Minibinder design against an HNH nuclease domain-containing protein

The target was an HNH nuclease domain-containing protein from Actinomycetes, or possibly one domain of it.

Target sequence: MNTQAAMVELLRAGHSDKAIARQLHTHRRKVREARLHIGLAPHRPGPAPSTPEDVFWRRTQPTDDGHLLWPGPGRQLRGGDNKVSVYRVAFRIGTGREPEGIVTNGCGRAGCVHPSHVEDQPMRQQYKAIFGGVTA

Starting binder sequence: SSFEREFQLEKSVFKRAKREGLTKGQLKRFAKFLKALLKIIEKYSNDKAIVKELKEMIKYLEKKIKKQ

Here is the predicted structure of the unmutated complex.
């Protein structure tokens, strides 16, 4: 059947059930049944929204001396509908936990958001208590 | 638990410290602190996974101390 062959061809080309049904003047149910019959995954209605982590890795710019710069001008990134702090995203990536207090870079390189260089308030306090702060 | 929170904090500090390159004195202070924490956790919690990881962190620090 030319209509069935056209349907299969449009399915393999990546068109949605709705678009195919509209173009071939048939029900979406028939297109969905054909999709299942030929073993294709359900059509996604477009690219999935970027997660904050996806945006982070896409936009950050590595340096040849081991830093990872956020291009700015601000310190926010959009993951889906929400704006989040890029430093807090970096912290979650680097530690696997939620930060407490303000997240700063600990490496001293302006603009660096490398996940291994950022620290939260308890980390700064503990690091100072153990490693820093010896004065004469 | 509060032991889990404290362990995760110290693991974060350890990971950062490995990158920074510490002096012999700093390594000794951190090792001393982790040994004290390990004793507390062994006595009151004895979480075997945390105990194992703390022992590995201490072993790493002691190895670095000997190299310096």
């Amino acid at each position: 059947m030319n209509t069935q062959a056209a349907m299969v061809e449009l399915l393999r080309a990546g068109h949605s059930d709705k678009a195919i049904a509209r173009q071939l003047h048939t029900h979406r149910r028939k297109v969905r049944e054909a999709r299942l019959h030929i073993g294709l995954a359900p059509h996604r209605p477009g690219p999935a929204p970027s997660t904050p982590e996806d945006v982070f890795w896409r936009r950050t710019q590595p340096t040849d001396d081991g830093h990872l710069l956020w291009p700015g001008p601000g310190r926010q990134l959009r993951g889906g509908d929400n704006k989040v702090s890029v430093y807090r995203v970096a912290f979650r990536i680097g530690t696997g936990r939620e930060p407490e207090g303000i997240v700063t870079n600990g490496c001293g390189r302006a603009g660096c958001v490398h996940p291994s260089h950022v620290e939260d308030q308890p980390m700064r306090q503990q690091y100072k208590a153990i490693f820093g702060g010896v004065t004469a | 638990s509060s032991f889990e929170r404290e362990f995760q904090l110290e693991k974060s500090v350890f990971k950062r410290a490995k990158r920074e390159g510490l002096t012999k004195g700093q390594l000794k202070r951190f090792a001393k602190f982790l040994k004290a924490l390990l004793k507390i956790i062994e006595k009151y919690s004895n979480d075997k996974a945390i105990v194992k990881e703390l022992k590995e962190m201490i072993k790493y620090l002691e190895k670095k101390i000997k190299k310096q």

All structures and mutation effects described here were computed, not measured experimentally.

Step 1. The starting binder received E10->D, R19->W and F30->H. On the target, E10 had hydrogen-bonded to Q126, R19 had rested against S116 and H117, and F30 against I130 and F131. The variant ranked far worse. No reliable binding mode emerged, so the cause was uncertain, although a polar histidine may have suited the hydrophobic I130/F131 patch poorly.

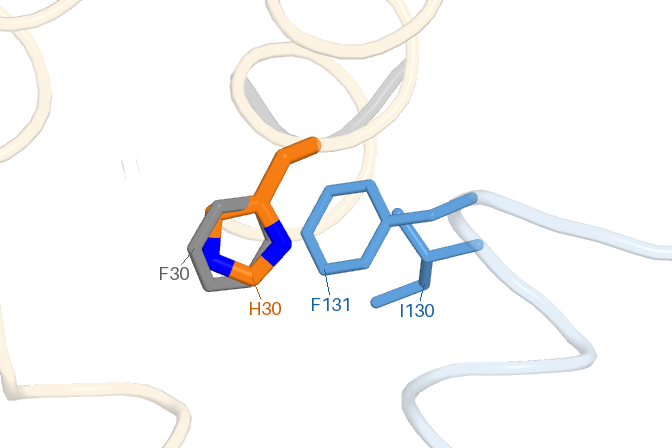
Binder mutation F30->H, with the old side chain gray, the new one orange, and target I130 and F131 blue. Throughout, dashed lines are the polar contacts of just the one model drawn; some don't hold up in repeat predictions, and the text doesn't count them.

Step 2. Q8->E, G25->A and Q26->E were made together. Q8 had grazed target R97, G25 had lacked a stable contact, and Q26 had touched target F131 and hydrogen-bonded to its backbone. The modelled interaction got stronger, and this became the parent sequence. E8 formed a salt bridge with target R97 and packed against M123, while A25 brushed target V134. E26 lay against target F131 and V134 without the hydrogen bond, and binder R16 lost its hold on target G106. The new charge pair plausibly helped, though no mutation was isolated.

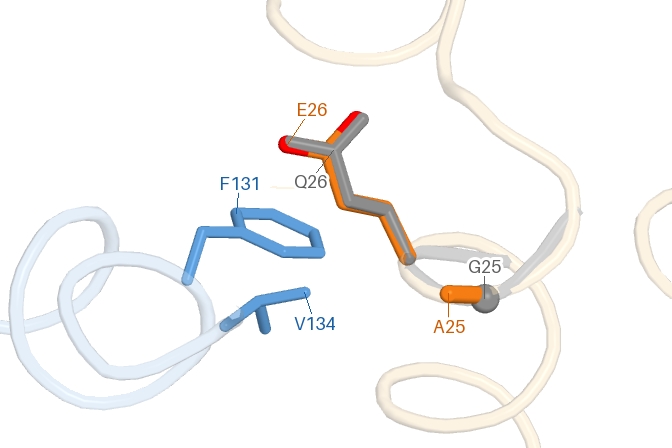
Q26->E and G25->A with target F131 and V134.

Step 3. R5->I, R19->F and R29->Y replaced three binder arginines. R5 had paired with target E100, R19 had touched target C107 and H117, and R29 had hydrogen-bonded to the target I130 backbone and touched V134. The calculation strongly disfavored the combination. The binder could not be placed with confidence, perhaps because the uncharged replacements gave up arginine's polar interactions.

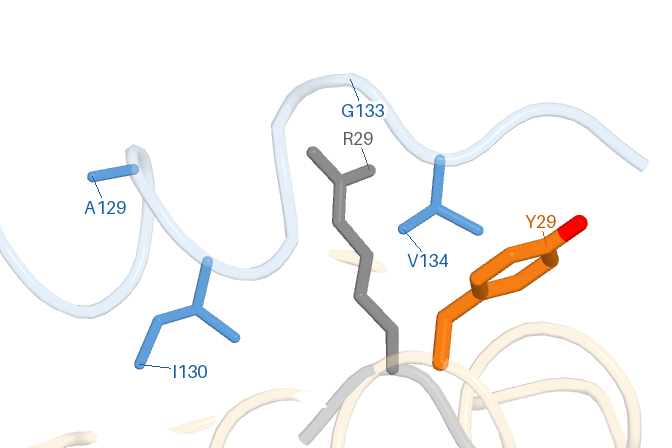
R29->Y with target A129, I130, G133 and V134.

Step 4. The binder's first helix took S12->R, V13->L and R19->T. S12 had touched target M123, V13 had nestled among target Q126, Y127, I130 and F131, and R19 had met target C107 and H117. This was a much poorer predicted binder, with no dependable pose. Crowding at positions 12 and 13 or lost reach at 19 could have been responsible.

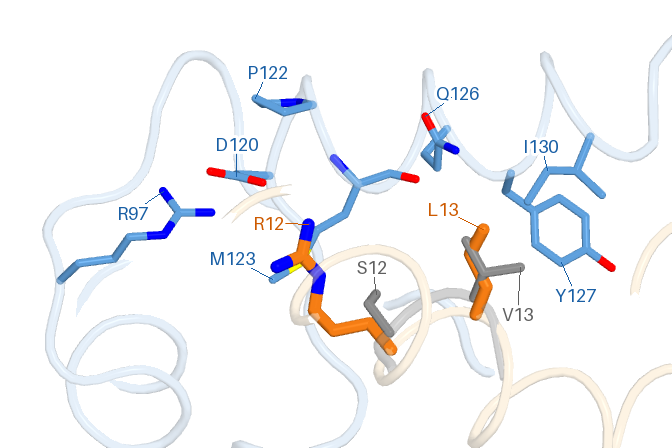
V13->L and S12->R with target M123, Q126, Y127 and I130.

Step 5. R5->L was paired with F30->Y. R5 had formed a salt bridge with target E100 while lying near the like-charged R97, and F30 had covered target I130 and F131. The pair ranked worse. L5 made no lasting contact, whereas Y30 kept the ring's partners. Binder V13 lost target I130 and F131, and binder E20 lost a hydrogen bond to target Y127. Either the missing salt bridge or packing disturbed by the added hydroxyl could have explained the decline.

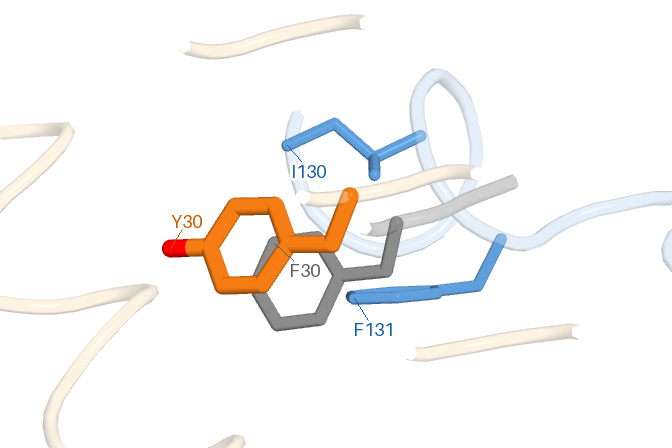
F30->Y with target I130 and F131.

Step 6. L9->V shortened a binder side chain that had lain against target P122, M123 and Q126. The modelled interaction got weaker. Valine kept those partners, but binder V13 lost target I130, and binder E26 and R29 lost target V134. The shorter, beta-branched residue may have changed how both helices sat on the target.

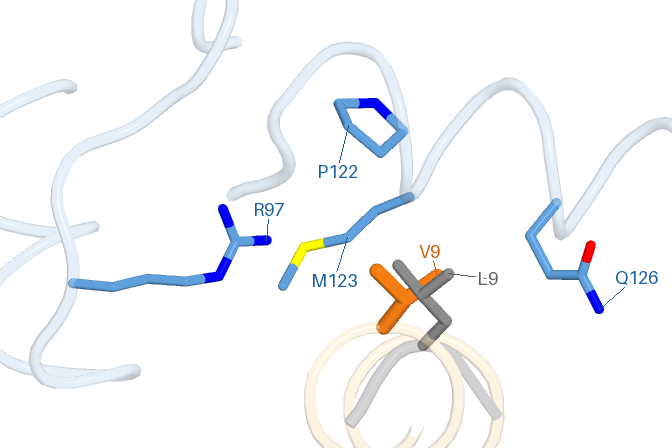
L9->V with target R97, P122, M123 and Q126.

Step 7. This step combined L9->R, K15->Y and L22->I. L9 had contacted target P122, M123 and Q126, K15 had just reached target S116, and L22, in the binder's loop, had leaned on target F131. Together they were expected to hurt considerably. No convincing complex was obtained. A charge on the largely nonpolar P122/M123 surface was one plausible cause.

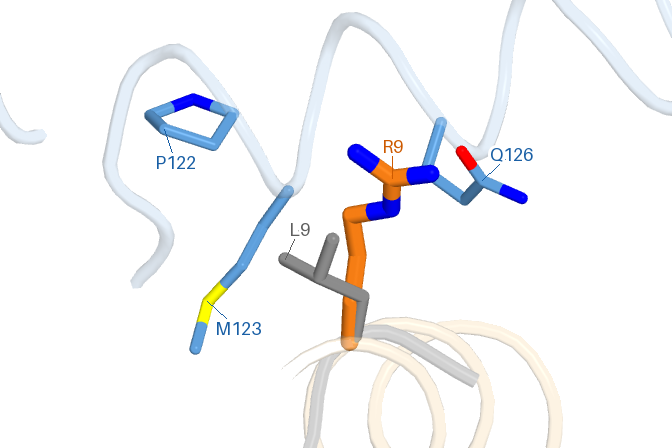
L9->R with target P122, M123 and Q126.

Step 8. E6->H accompanied R29->Y. E6 had only skimmed target Q126, while R29 had hydrogen-bonded to the target I130 backbone and touched V134. The variant ranked far worse and had no well-defined pose. Sharing R29->Y with step 3, it suggested that the arginine's backbone bond mattered, although that mutation was never tested alone.

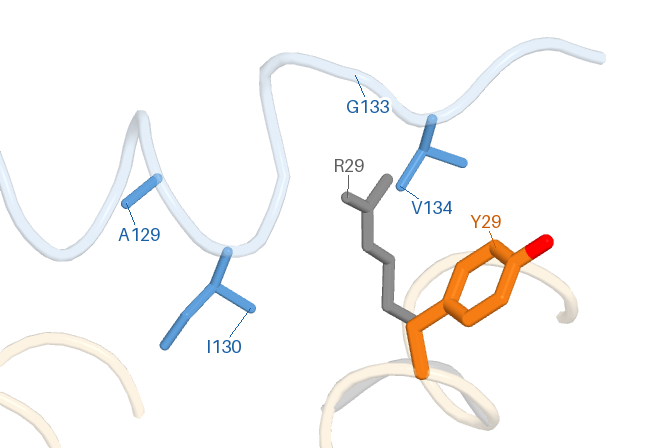
R29->Y beside target A129, I130, G133 and V134.

Step 9. E8->M replaced the binder glutamate that had paired with target R97 and touched M123. The calculation disfavored it. Methionine made only glancing contact with target T95 and R97, and binder V13 and F33 both lost target I130. This single mutation supported the inference that a negative charge opposite R97 was useful.

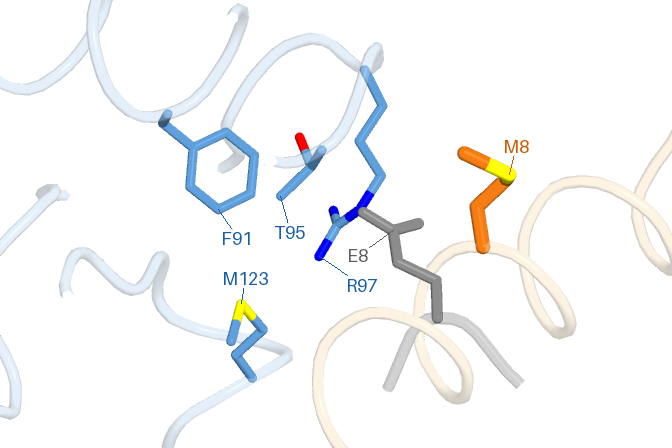
E8->M with target F91, T95, R97 and M123.

Step 10. L9->F and E10->Q altered neighbors on the binder's first helix. L9 had sat against target P122, M123 and Q126, and E10 had hydrogen-bonded to that same Q126. A much poorer predicted binder resulted, without a trustworthy pose. The ring may have fitted leucine's site badly, but its effect could not be separated from that of neutralizing E10.

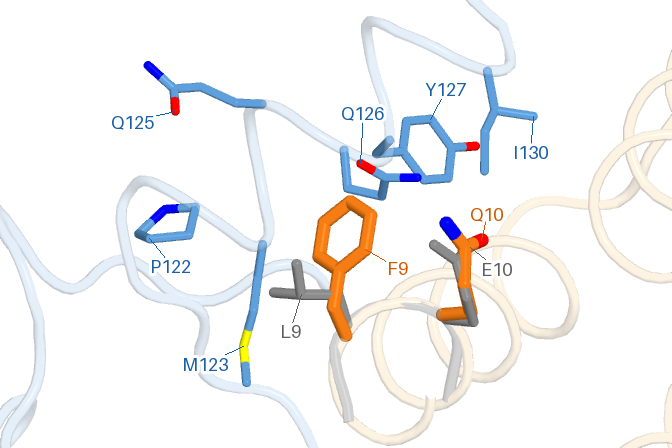
L9->F and E10->Q with target P122, M123 and Q126.

Step 11. F33->Q exchanged a ring on the binder's second helix, which had touched target I130, for a polar amide. The mutation was favored by the calculation and entered the parent sequence. Q33 still touched I130, and binder E10 lost its packing against target Q126. These contacts did not explain the gain, though an aromatic ring was evidently unnecessary here.

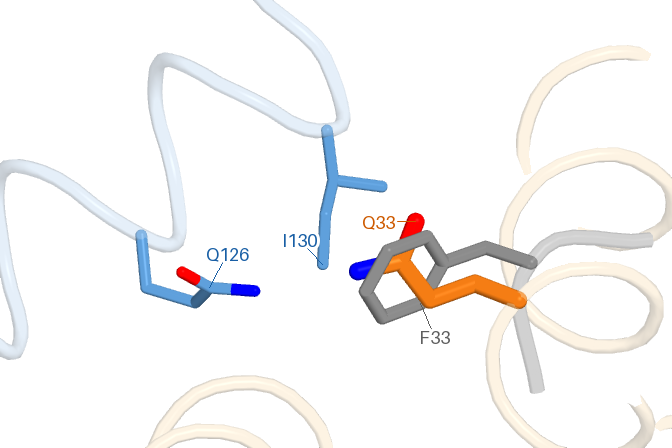
F33->Q with target Q126 and I130.

Step 12. L22->K came with K39->R. L22 had rested on target F131, while K39 had made no persistent contact. The variant ranked better and became the parent sequence. K22 hydrogen-bonded to target Y127 and lay along both Y127 and F131, which also gained contacts from binder E20 and A17, respectively. R39 stayed off the interface. Lysine, offering a nonpolar stem and a polar tip, was the likelier contributor, though it was not isolated.

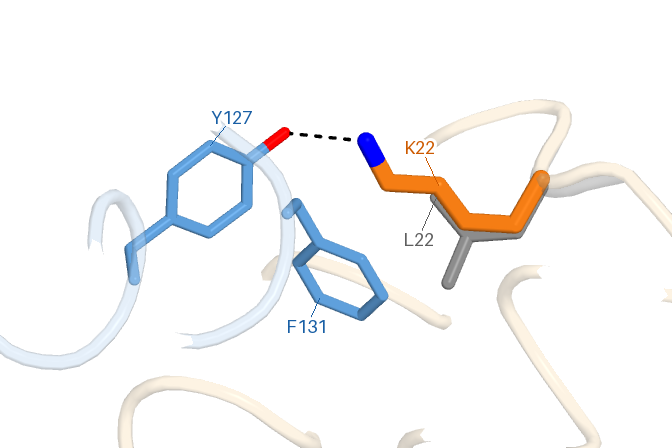
L22->K with target Y127 and F131.

Step 13. L9->I and R19->L were introduced together. L9 had touched target P122, M123 and Q126, while R19 had contacted target C107 and H117 and hydrogen-bonded to the S116 backbone. The modelled interaction got much weaker, and the binder's placement became uncertain. Beta-branching at position 9, as in step 6, or removal of arginine's polar end may have contributed.

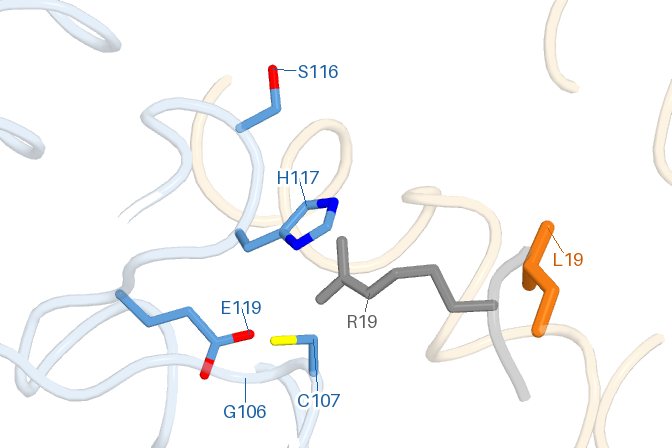
R19->L with target C107, S116 and H117.

Step 14. R19->K kept the charge of the binder residue that had engaged target C107, S116 and H117. The change was expected to hurt. Lysine touched and hydrogen-bonded to H117 but lost C107 and the S116 backbone bond, while binder R16 gained contact with target G106. Arginine's reach and broad guanidinium group therefore seemed to matter beyond charge alone.

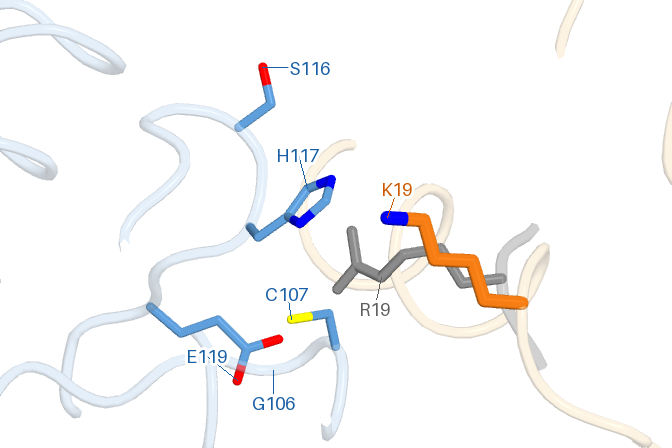
R19->K with target G106, C107, S116 and H117.

Step 15. Q33->H replaced the binder glutamine lying against target I130. The ranking was essentially unchanged, and the parent sequence was kept. Histidine retained I130 and added a hydrogen bond to target Q126, and binder R5 gained packing against target R97. The extra contacts brought no clear benefit, possibly because the new bond merely replaced one to water.

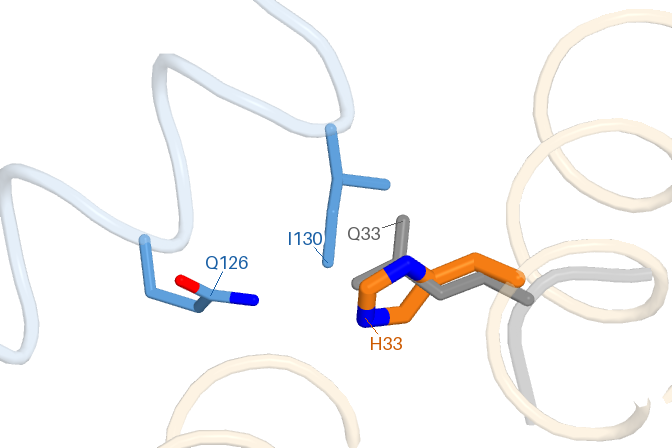
Q33->H with target Q126 and I130.

Step 16. E8->Y, A17->K and F30->L were combined. E8 had paired with target R97 and touched M123, A17 had sat against target F131, and F30 against target I130 and F131. The calculation heavily disfavored this variant, which had no reliable pose. Loss of the salt bridge, crowding at position 17 and reduced hydrophobic cover were all possible causes.

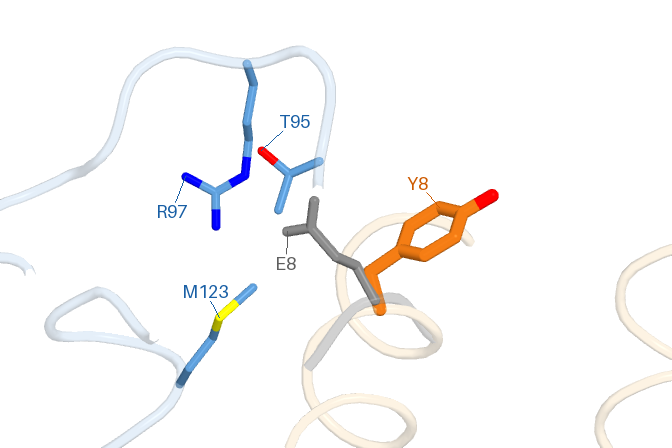
E8->Y with target T95, R97 and M123.

The best design came from step 12 and ranked far better than the start, with a confidently predicted interface. It carried Q8->E, L22->K, G25->A, Q26->E, F33->Q and K39->R.

Final binder sequence: SSFEREFELEKSVFKRAKREGKTKAELKRFAKQLKALLRIIEKYSNDKAIVKELKEMIKYLEKKIKKQ

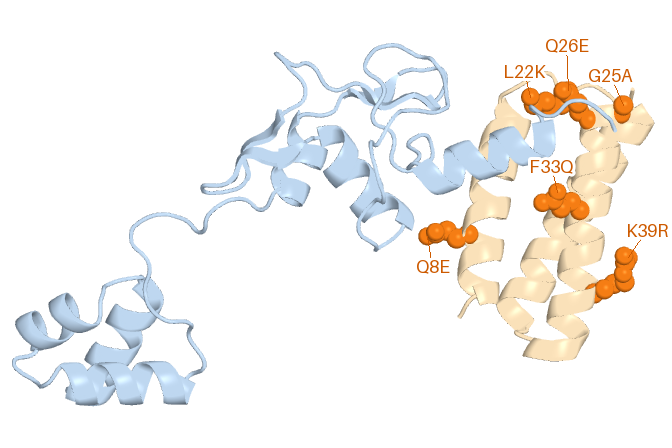
The final complex, with the target pale blue, the binder pale orange, and side chains that differ from the start as orange spheres.

Overall, the predictions favored a nonpolar center on the binder: leucine at 9 against target P122 and M123, and V13, A17 and F30 around the target's Y127, I130 and F131 patch. Of these positions, only 9 was tested alone. Around that center, they favored glutamate at 8 opposite target R97, arginine at 19 reaching target C107, S116 and H117, and probably lysine at 22 along target Y127. Binder position 33 accepted glutamine or histidine, with glutamine ranking above phenylalanine. The best model also retained salt bridges from R5 to target E100 and from R16 to target E119, and hydrogen bonds from E10 to target Q126 and from R29 to the target I130 backbone.

The clearest changes to avoid, by calculation, were shortening binder L9 to valine, replacing E8 with methionine, and exchanging R19 even for lysine. Variants that replaced binder R5, E10, R29 or F30, or enlarged S12, V13 or A17, were also disfavored, but always carried other mutations as well.